Tuning a helical minibinder against a PHD-type domain

The target, a PHD-type domain-containing protein from Eumetazoa: MKEMVGGCCVCSDDRGWAENPLVYCDGQGCTVAVHQACYGIVTVPSGNWYCRKCETPERPARTGPRQQRCELCPSRDGAIKPTDNNGWAHVVCALYIPEVRFGNVTTMEPIVLQHIPPERFHKVCYICEESGKGSRSTVGACMQCNKSGCKQQFHVTCAQALGLLCEEAGNYLDNVKYCGYCQHHYSKLVYISIL

The starting binder, 88 residues long: HNFPFDIDEELYERYEAIAKRLERVKNGEEVLDLSDEQIQEIIEMFDELKRQLKAIIYNSDEEIRRAAEEVIGEVLRARELFLDLYLR

Computed backbone of the complex, before any changes:
């Protein structure tokens, strides 16, 4: 989404900090910006920095069976990393789909897809359906609304574009819980918070 | 402009003029035909602004960094609008 350009592609916050700066990709035409911690950048280089997509040349069709597109959503924007099956996935998709893991938690790669139940790849994104993008609605894998009892399904990046993703305090102490809600239940959260 | 940081004022004024025209073109209020040479010059303008703003962001305290982060976001979004109108 072009309105989100300039902020972190993972957490959507457009502010950097001294210990967690925003890092802007130097790839030609690339709009990726990420916090150091959101993309698993061990050391911010003093010169140019390139996201994994930009530092990896796209292979010719005969030698490269996979395009640099997320396997978990239809979006072509945002910050991607290699997967455990020689594909690509968004870091934000990996954070919000519960069965997805990172092989190395420090570098946040590869993104491990092997534990995703097959049925996630057959769910229909309601956001795609309501926007008239029905052909995209079953592409990739969906997350489910985190409101107890709700069965609504959507792509992580579709929810991100609508501002429906949240980082919540986890069960204990320094944990972060990555939650997303359908528009209906997100509206209820905002109402309760301002009371 | 009253930025809390130093930036090439001539470059920024050129960017600002182009960004305002781009919004009018986007809204159908203006037709702006550009030669290939002019398109390239505008891309170079955006890229130089990005470079200068990144240097400010990486070398400044929080107050200055926050101001530059807002500006680089605006510049990057205008660049995307430009590319969509003329190259995509």

The site combines a strand around the target's Tyr24 with loops at Met1 to Gly6, Asp14 to Trp17 and Cys25 to Thr31. The binder meets it with its second and third helices. Everything said here about structures and binding comes from computation, not from experiment. Each round mutates the working design, the best so far, and is compared with it.

What does Lys50→Leu/Glu69→Arg/Arg79→Met do? It brings a large predicted loss, and the model cannot place the binder reliably. Lys50 had hydrogen-bonded to the backbone of target Cys25, which leucine's side chain cannot do. Glu69 lay against target Arg15 and bonded to the Gly16 backbone, so arginine there would put like charges together. Arg79 only grazed target Gly29. The blame cannot be divided among them.

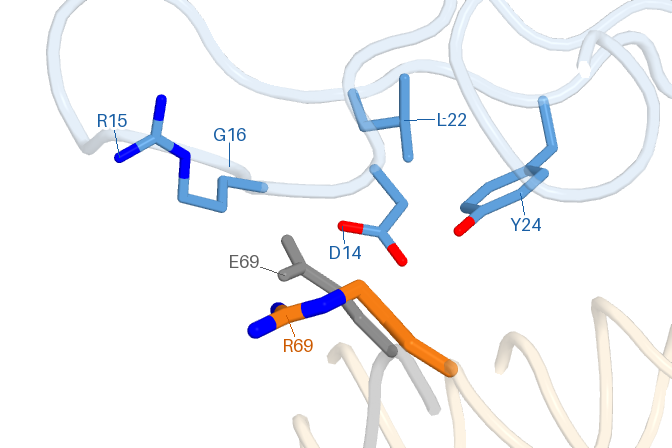
Glu69→Arg near target Arg15 and Gly16, with the old side chain gray, the new one orange and target residues blue. Throughout, dashed lines are the polar contacts of just the one model drawn; the discussion ignores those that don't recur across predictions.

How does Gly73→Phe, in the third helix, fare? Computed binding falls sharply, with no dependable pose. Gly73 sits just against target Val5 and Gly6, probably leaving no room for a ring.

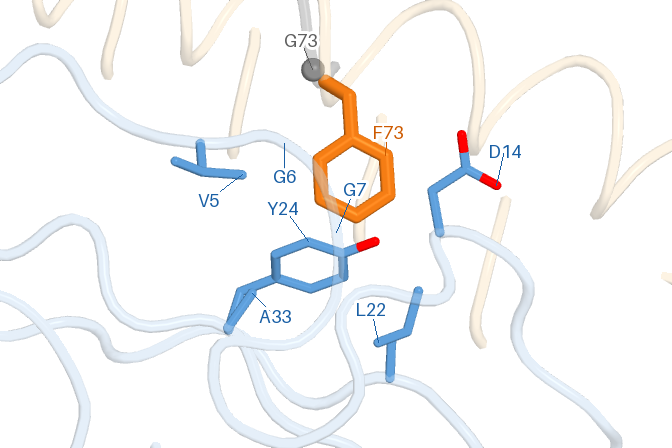
Gly73→Phe with target Val5, Gly6, Leu22 and Tyr24.

What about Ile57→Arg/Arg66→Leu? The pair comes out far behind in the prediction, and the binder's position is uncertain. Ile57 gave target Tyr24 a nonpolar partner, while Arg66 rested on target Arg15 and bonded to the Gly16 backbone. Leucine removes a like-charge pairing with Arg15, but also a hydrogen-bond donor. Either mutation could be responsible.

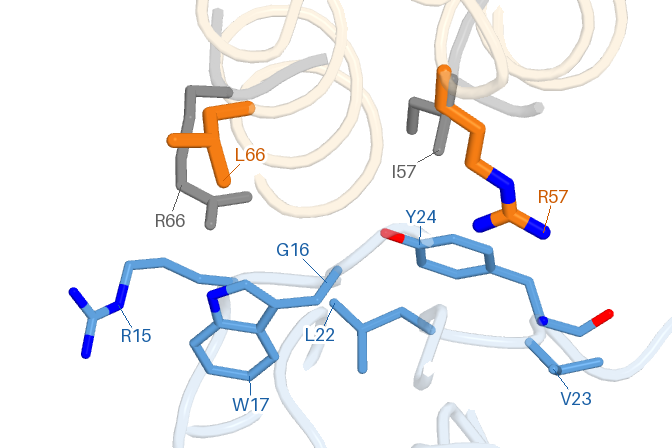
Arg66→Leu and Ile57→Arg, laid onto the earlier design's pose, with target Arg15, Gly16 and Tyr24.

Does Gln40→Glu, in the second helix, matter? It is predicted to strengthen binding and joins the working design. Neither side chain keeps hold of the target, so the contacts do not explain the gain.

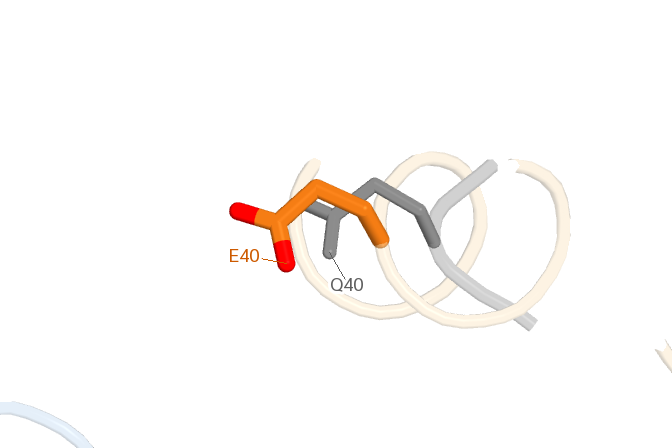
Gln40→Glu, with no target residue close enough to draw.

And Gly73→Phe on this new background? Again the predicted loss is large and no clear pose emerges, consistent with a tight fit beside target Val5 and Gly6.

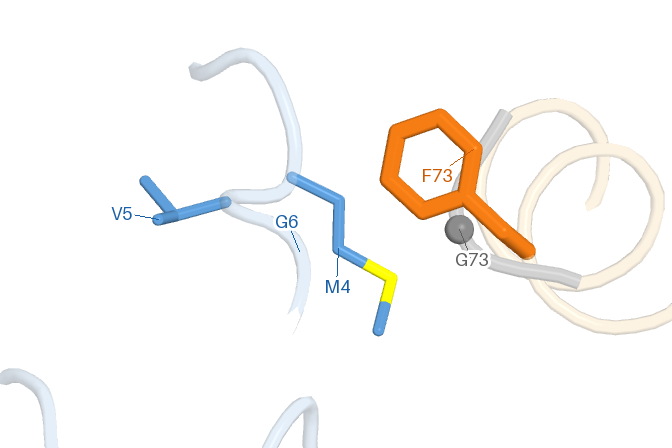
Gly73→Phe with target Met4, Val5 and Gly6.

What comes of Lys26→Glu/Leu83→Lys? Computed binding rises substantially, and both mutations are kept. In the first helix, Glu26 hydrogen-bonds to the backbone of target Met1, where lysine had no lasting contact. Leu83 had brushed target Gly29, while Lys83 has no regular partner in this model.

Other contacts shift too. Lys50 gains a bond to the target's Cys30 backbone, Tyr58 packs against target Tyr24, and Glu69 reaches target Leu22. Lys54 gives up its bond to the Tyr24 backbone, and Arg65 its packing on target Gly16 and Trp17. The gain may reflect this wider resettling, and neither mutation can claim it alone.

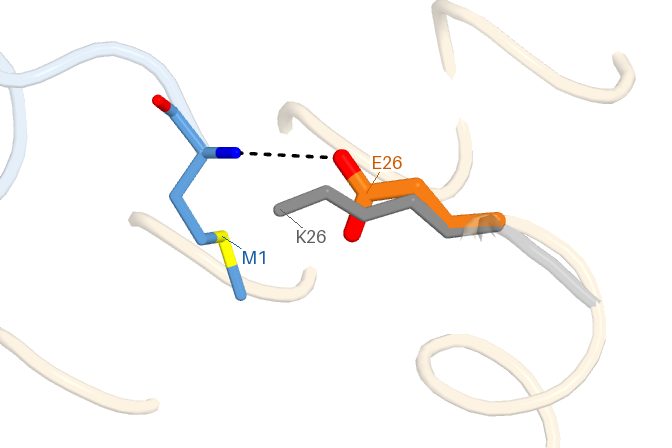
Lys26→Glu with target Met1, the old binder laid onto the new pose.

Where does Arg65→Lys/Glu69→Ala/Leu76→Thr lead? To a steep predicted loss, without a trustworthy pose. Arg65 and Glu69 both bonded to the backbone of target Gly16, and Leu76 nestled among target Gly6, Tyr24 and Thr31. Alanine has no side-chain hydrogen bonds to offer and threonine supplies less nonpolar surface, so two parts of the interface may suffer at once.

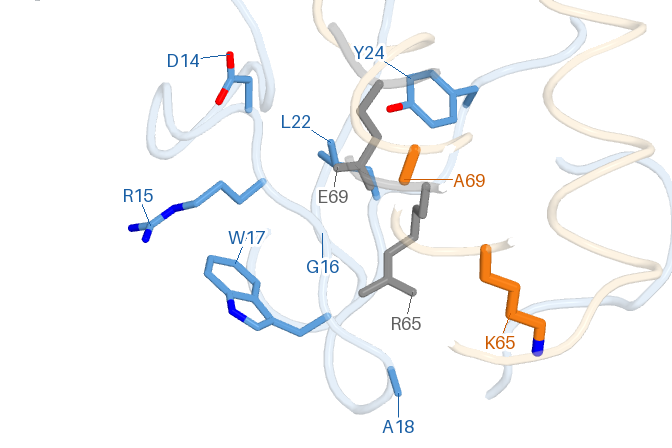
Glu69→Ala and Arg65→Lys with target Arg15, Gly16 and Trp17.

What happens with Glu69→Gln alone? It is predicted to weaken binding greatly. Glutamate lay against target Arg15 and Leu22 and bonded to the Gly16 backbone, whereas glutamine only skims the area. Arg66 loses its own bond to Gly16 as well. The two side chains are nearly the same size, which suggests that the negative charge matters.

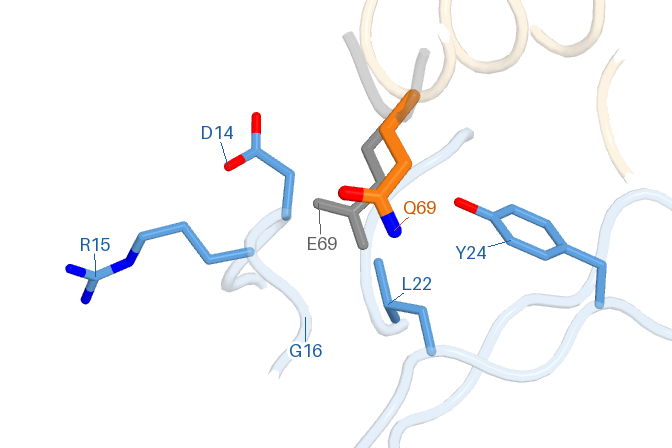
Glu69→Gln with target Asp14, Arg15, Gly16 and Leu22.

How does Tyr58→His, in the second helix, compare? It comes out behind in the prediction. Tyrosine packed against target Tyr24 and bonded to its backbone. The shorter histidine does neither, which may account for the loss in this version of the interface.

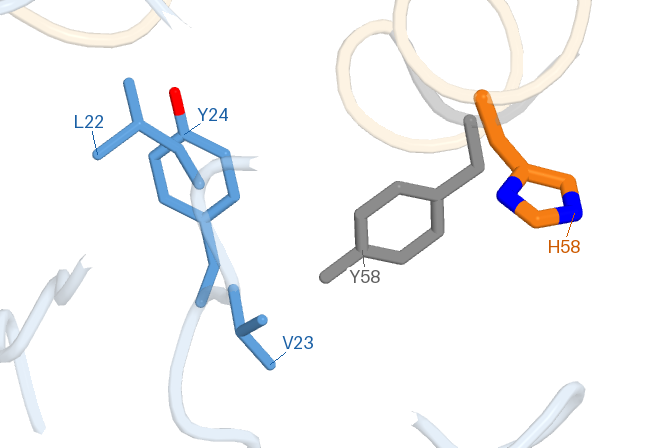
Tyr58→His with target Leu22, Val23 and Tyr24.

What is the effect of Glu69→Gln/Leu76→Phe? Computed binding drops a long way. Gln69 bonds to the backbone of target Asp14 instead of Gly16, and Arg65 and Arg66 both let go of Gly16. Phe76 still meets target Tyr24 and Thr31, but not Gly6. New backbone bonds from Lys50 and Lys54 do not appear to compensate. Since Gln69 was already costly alone, this says little about phenylalanine.

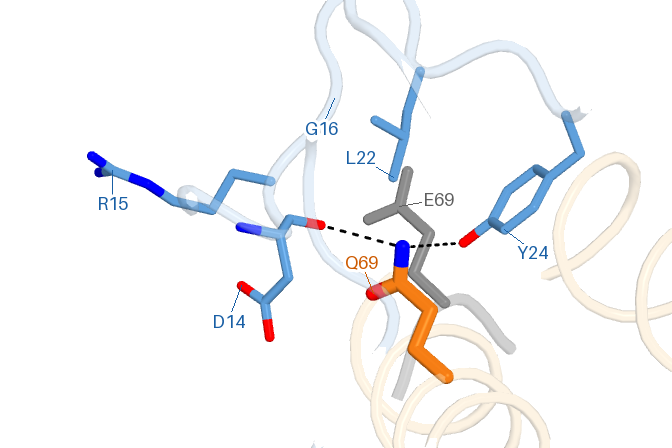
Glu69→Gln with target Asp14, Arg15 and Gly16.

And Glu69→Asp/Ala78→Phe/Glu80→Lys? Together they give a large predicted loss. Asp69 keeps touching target Leu22 but leaves Arg15 and Gly16, bonding to Tyr24 instead. Phe78 finds no partner where alanine grazed target Met1. Lys80 turns a like-charge pairing with target Asp77 into a salt bridge, but gives up glutamate's contacts with target Val5 and Thr31. Tyr58 and Arg65 also lose their holds, so an attractive new charge pair comes with many lost contacts.

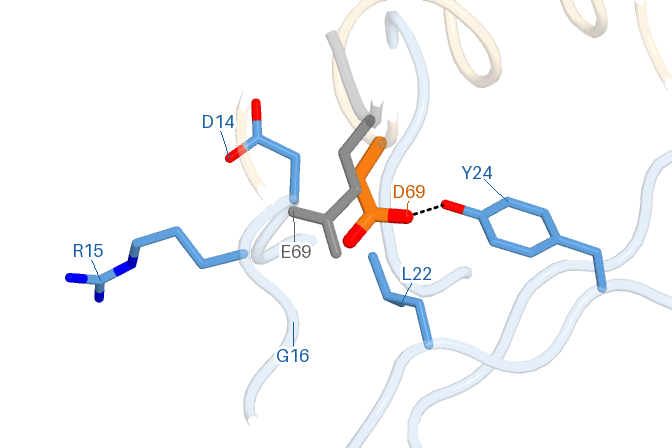
Glu69→Asp with target Arg15, Gly16, Leu22 and Tyr24.

What does Ile57→Leu/Ala78→Ile change? The variant falls far behind in the prediction. Leu57 still packs against target Tyr24, and Ile78 makes no lasting contact. Lys54 bonds to the Tyr24 backbone and Lys83 pairs with target Asp77, but Tyr58 leaves Tyr24 and Glu69 slips off target Arg15. Altered side-chain shapes may shift the helices, though the contacts do not single out a cause.

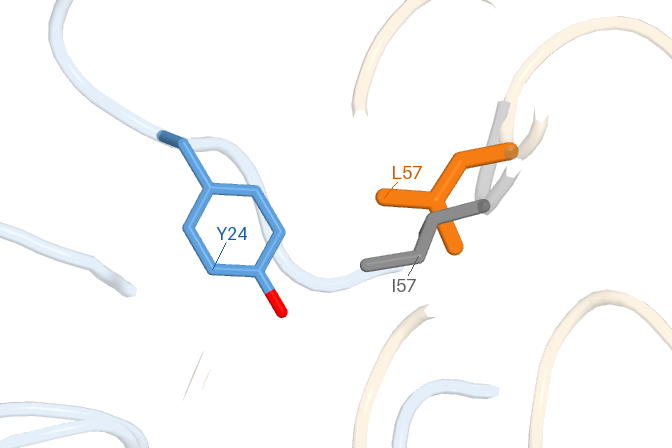
Ile57→Leu with target Tyr24.

How does Glu23→Lys/Arg79→Leu/Glu80→Ser turn out? It yields a predicted gain, and all three mutations enter the working design. Position 23 stays clear of the target. Leu79 covers target Gly29 as well as Thr31, which arginine already touched. Ser80 keeps the contact with target Val5 and loses those with Thr31, but removes a negative charge near target Asp77.

Elsewhere, Asp47 now meets target Gln28 and bonds to the Gly29 backbone, Lys54 regains the Tyr24 backbone, and Tyr58 stops packing on Tyr24. Closer packing and less repulsion are plausible reasons, although no mutation is tested separately.

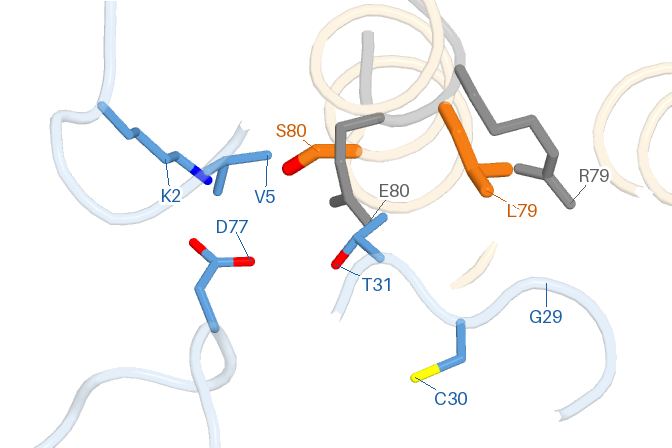
Glu80→Ser and Arg79→Leu with target Val5, Gly29, Thr31 and Asp77.

What about Glu69→Asp by itself? Computed binding goes down. Aspartate again bonds to target Tyr24 instead of engaging Arg15 and Gly16. Arg65 and Arg66 lose their bonds to Gly16, and Arg77 takes over target Gly6 from Leu76. The charge is unchanged but the side chain is one carbon shorter, so reach seems to matter too.

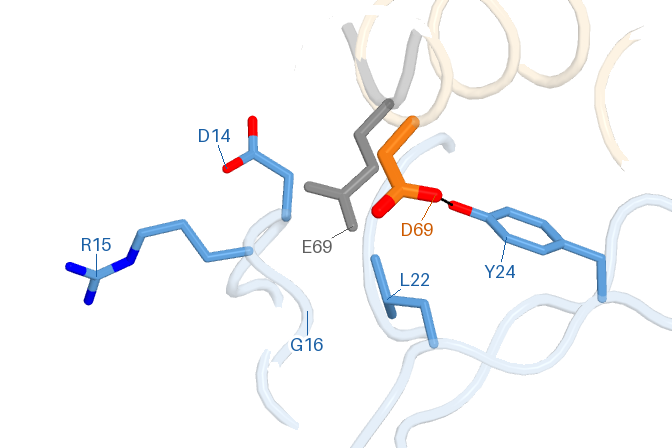
Glu69→Asp with target Arg15, Gly16 and Tyr24.

Does Arg77→Lys make a difference? Predicted binding is about level, and arginine stays. It packs against target Met1 and Val5, while lysine meets Val5 and Gly6. Either long, positive side chain apparently serves here.

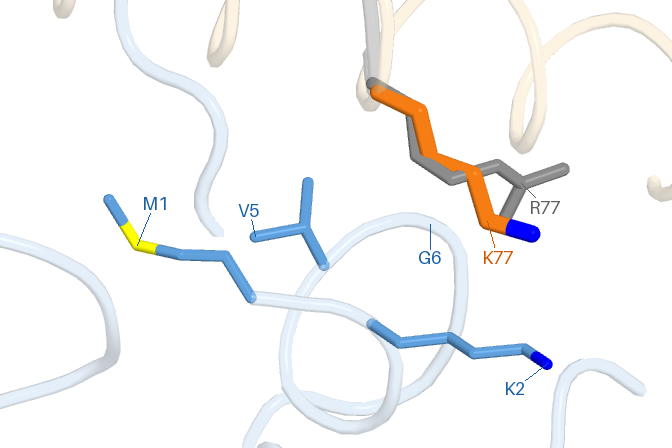
Arg77→Lys with target Met1, Val5 and Gly6.

What follows from Tyr58→Asp? The prediction hardly moves, and tyrosine is retained. Aspartate makes no lasting contact, but by now Tyr58 only brushes target Leu22, Val23 and Tyr24. That may be why replacing it was costly earlier and is tolerated here.

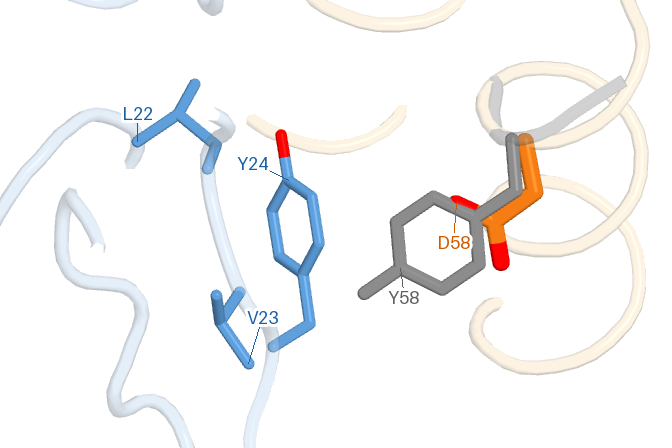
Tyr58→Asp with target Leu22, Val23 and Tyr24.

What does Arg66→Tyr/Glu69→Lys/Leu76→Pro bring? It is predicted to weaken binding severely, and the model settles on no reliable pose. Both Arg66 and Glu69 had engaged target Arg15 and Gly16, and lysine reverses the charge at 69. Proline replaces the leucine lying among target Gly6, Tyr24 and Thr31 and may also bend the third helix. Any of these could contribute.

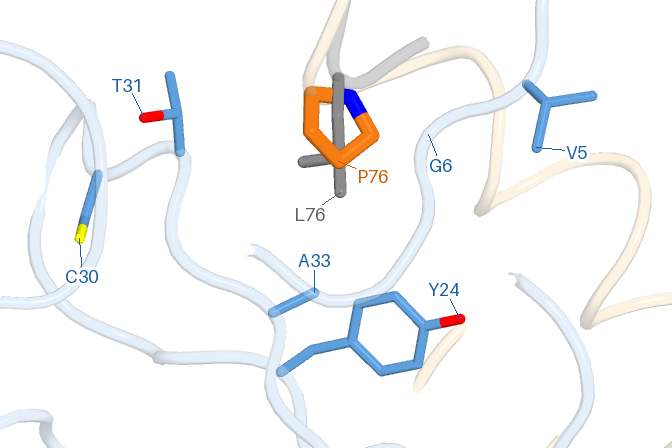
Leu76→Pro with target Gly6, Tyr24 and Thr31.

The best design carries Glu23→Lys/Lys26→Glu/Gln40→Glu/Arg79→Leu/Glu80→Ser/Leu83→Lys. It comes out far ahead of the start in the prediction, with a confidently modelled interface.

Its sequence: HNFPFDIDEELYERYEAIAKRLKRVENGEEVLDLSDEQIEEIIEMFDELKRQLKAIIYNSDEEIRRAAEEVIGEVLRALSLFKDLYLR

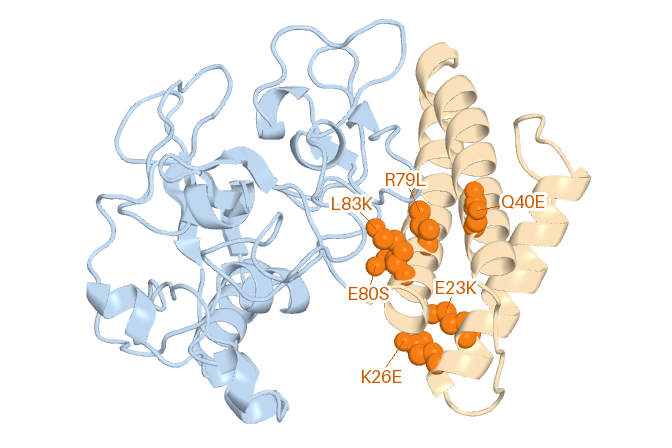
The final complex, with the target pale blue, the binder pale orange and side chains that differ from the start as orange spheres.

So what does this target want? Most clearly, the predictions favor glutamate at binder position 69, with both the charge and the length to meet target Arg15 and Gly16, and glycine at 73. The best model also has Arg65 and Arg66 bonding to the target's Gly16 backbone, and nonpolar Ile57, Ile72 and Leu76 around target Tyr24. Asp47, Lys50, Lys54 and Lys83 bond to the target backbone from Tyr24 to Cys30, while Lys54 and Asp84 form salt bridges with target Asp26 and Lys2. These roles are read from the model and were not tested singly.

Leu79 against target Gly29 and Thr31 and a small, neutral Ser80 are favored as part of a combination. Position 77 accepts arginine or lysine, and 58 is forgiving once its contacts have faded. The predictions argue against a bulky ring at 73 and against shortening, neutralizing or reversing the charge of Glu69. They also suggest caution with larger side chains at 78, which appeared only in combinations that fell behind.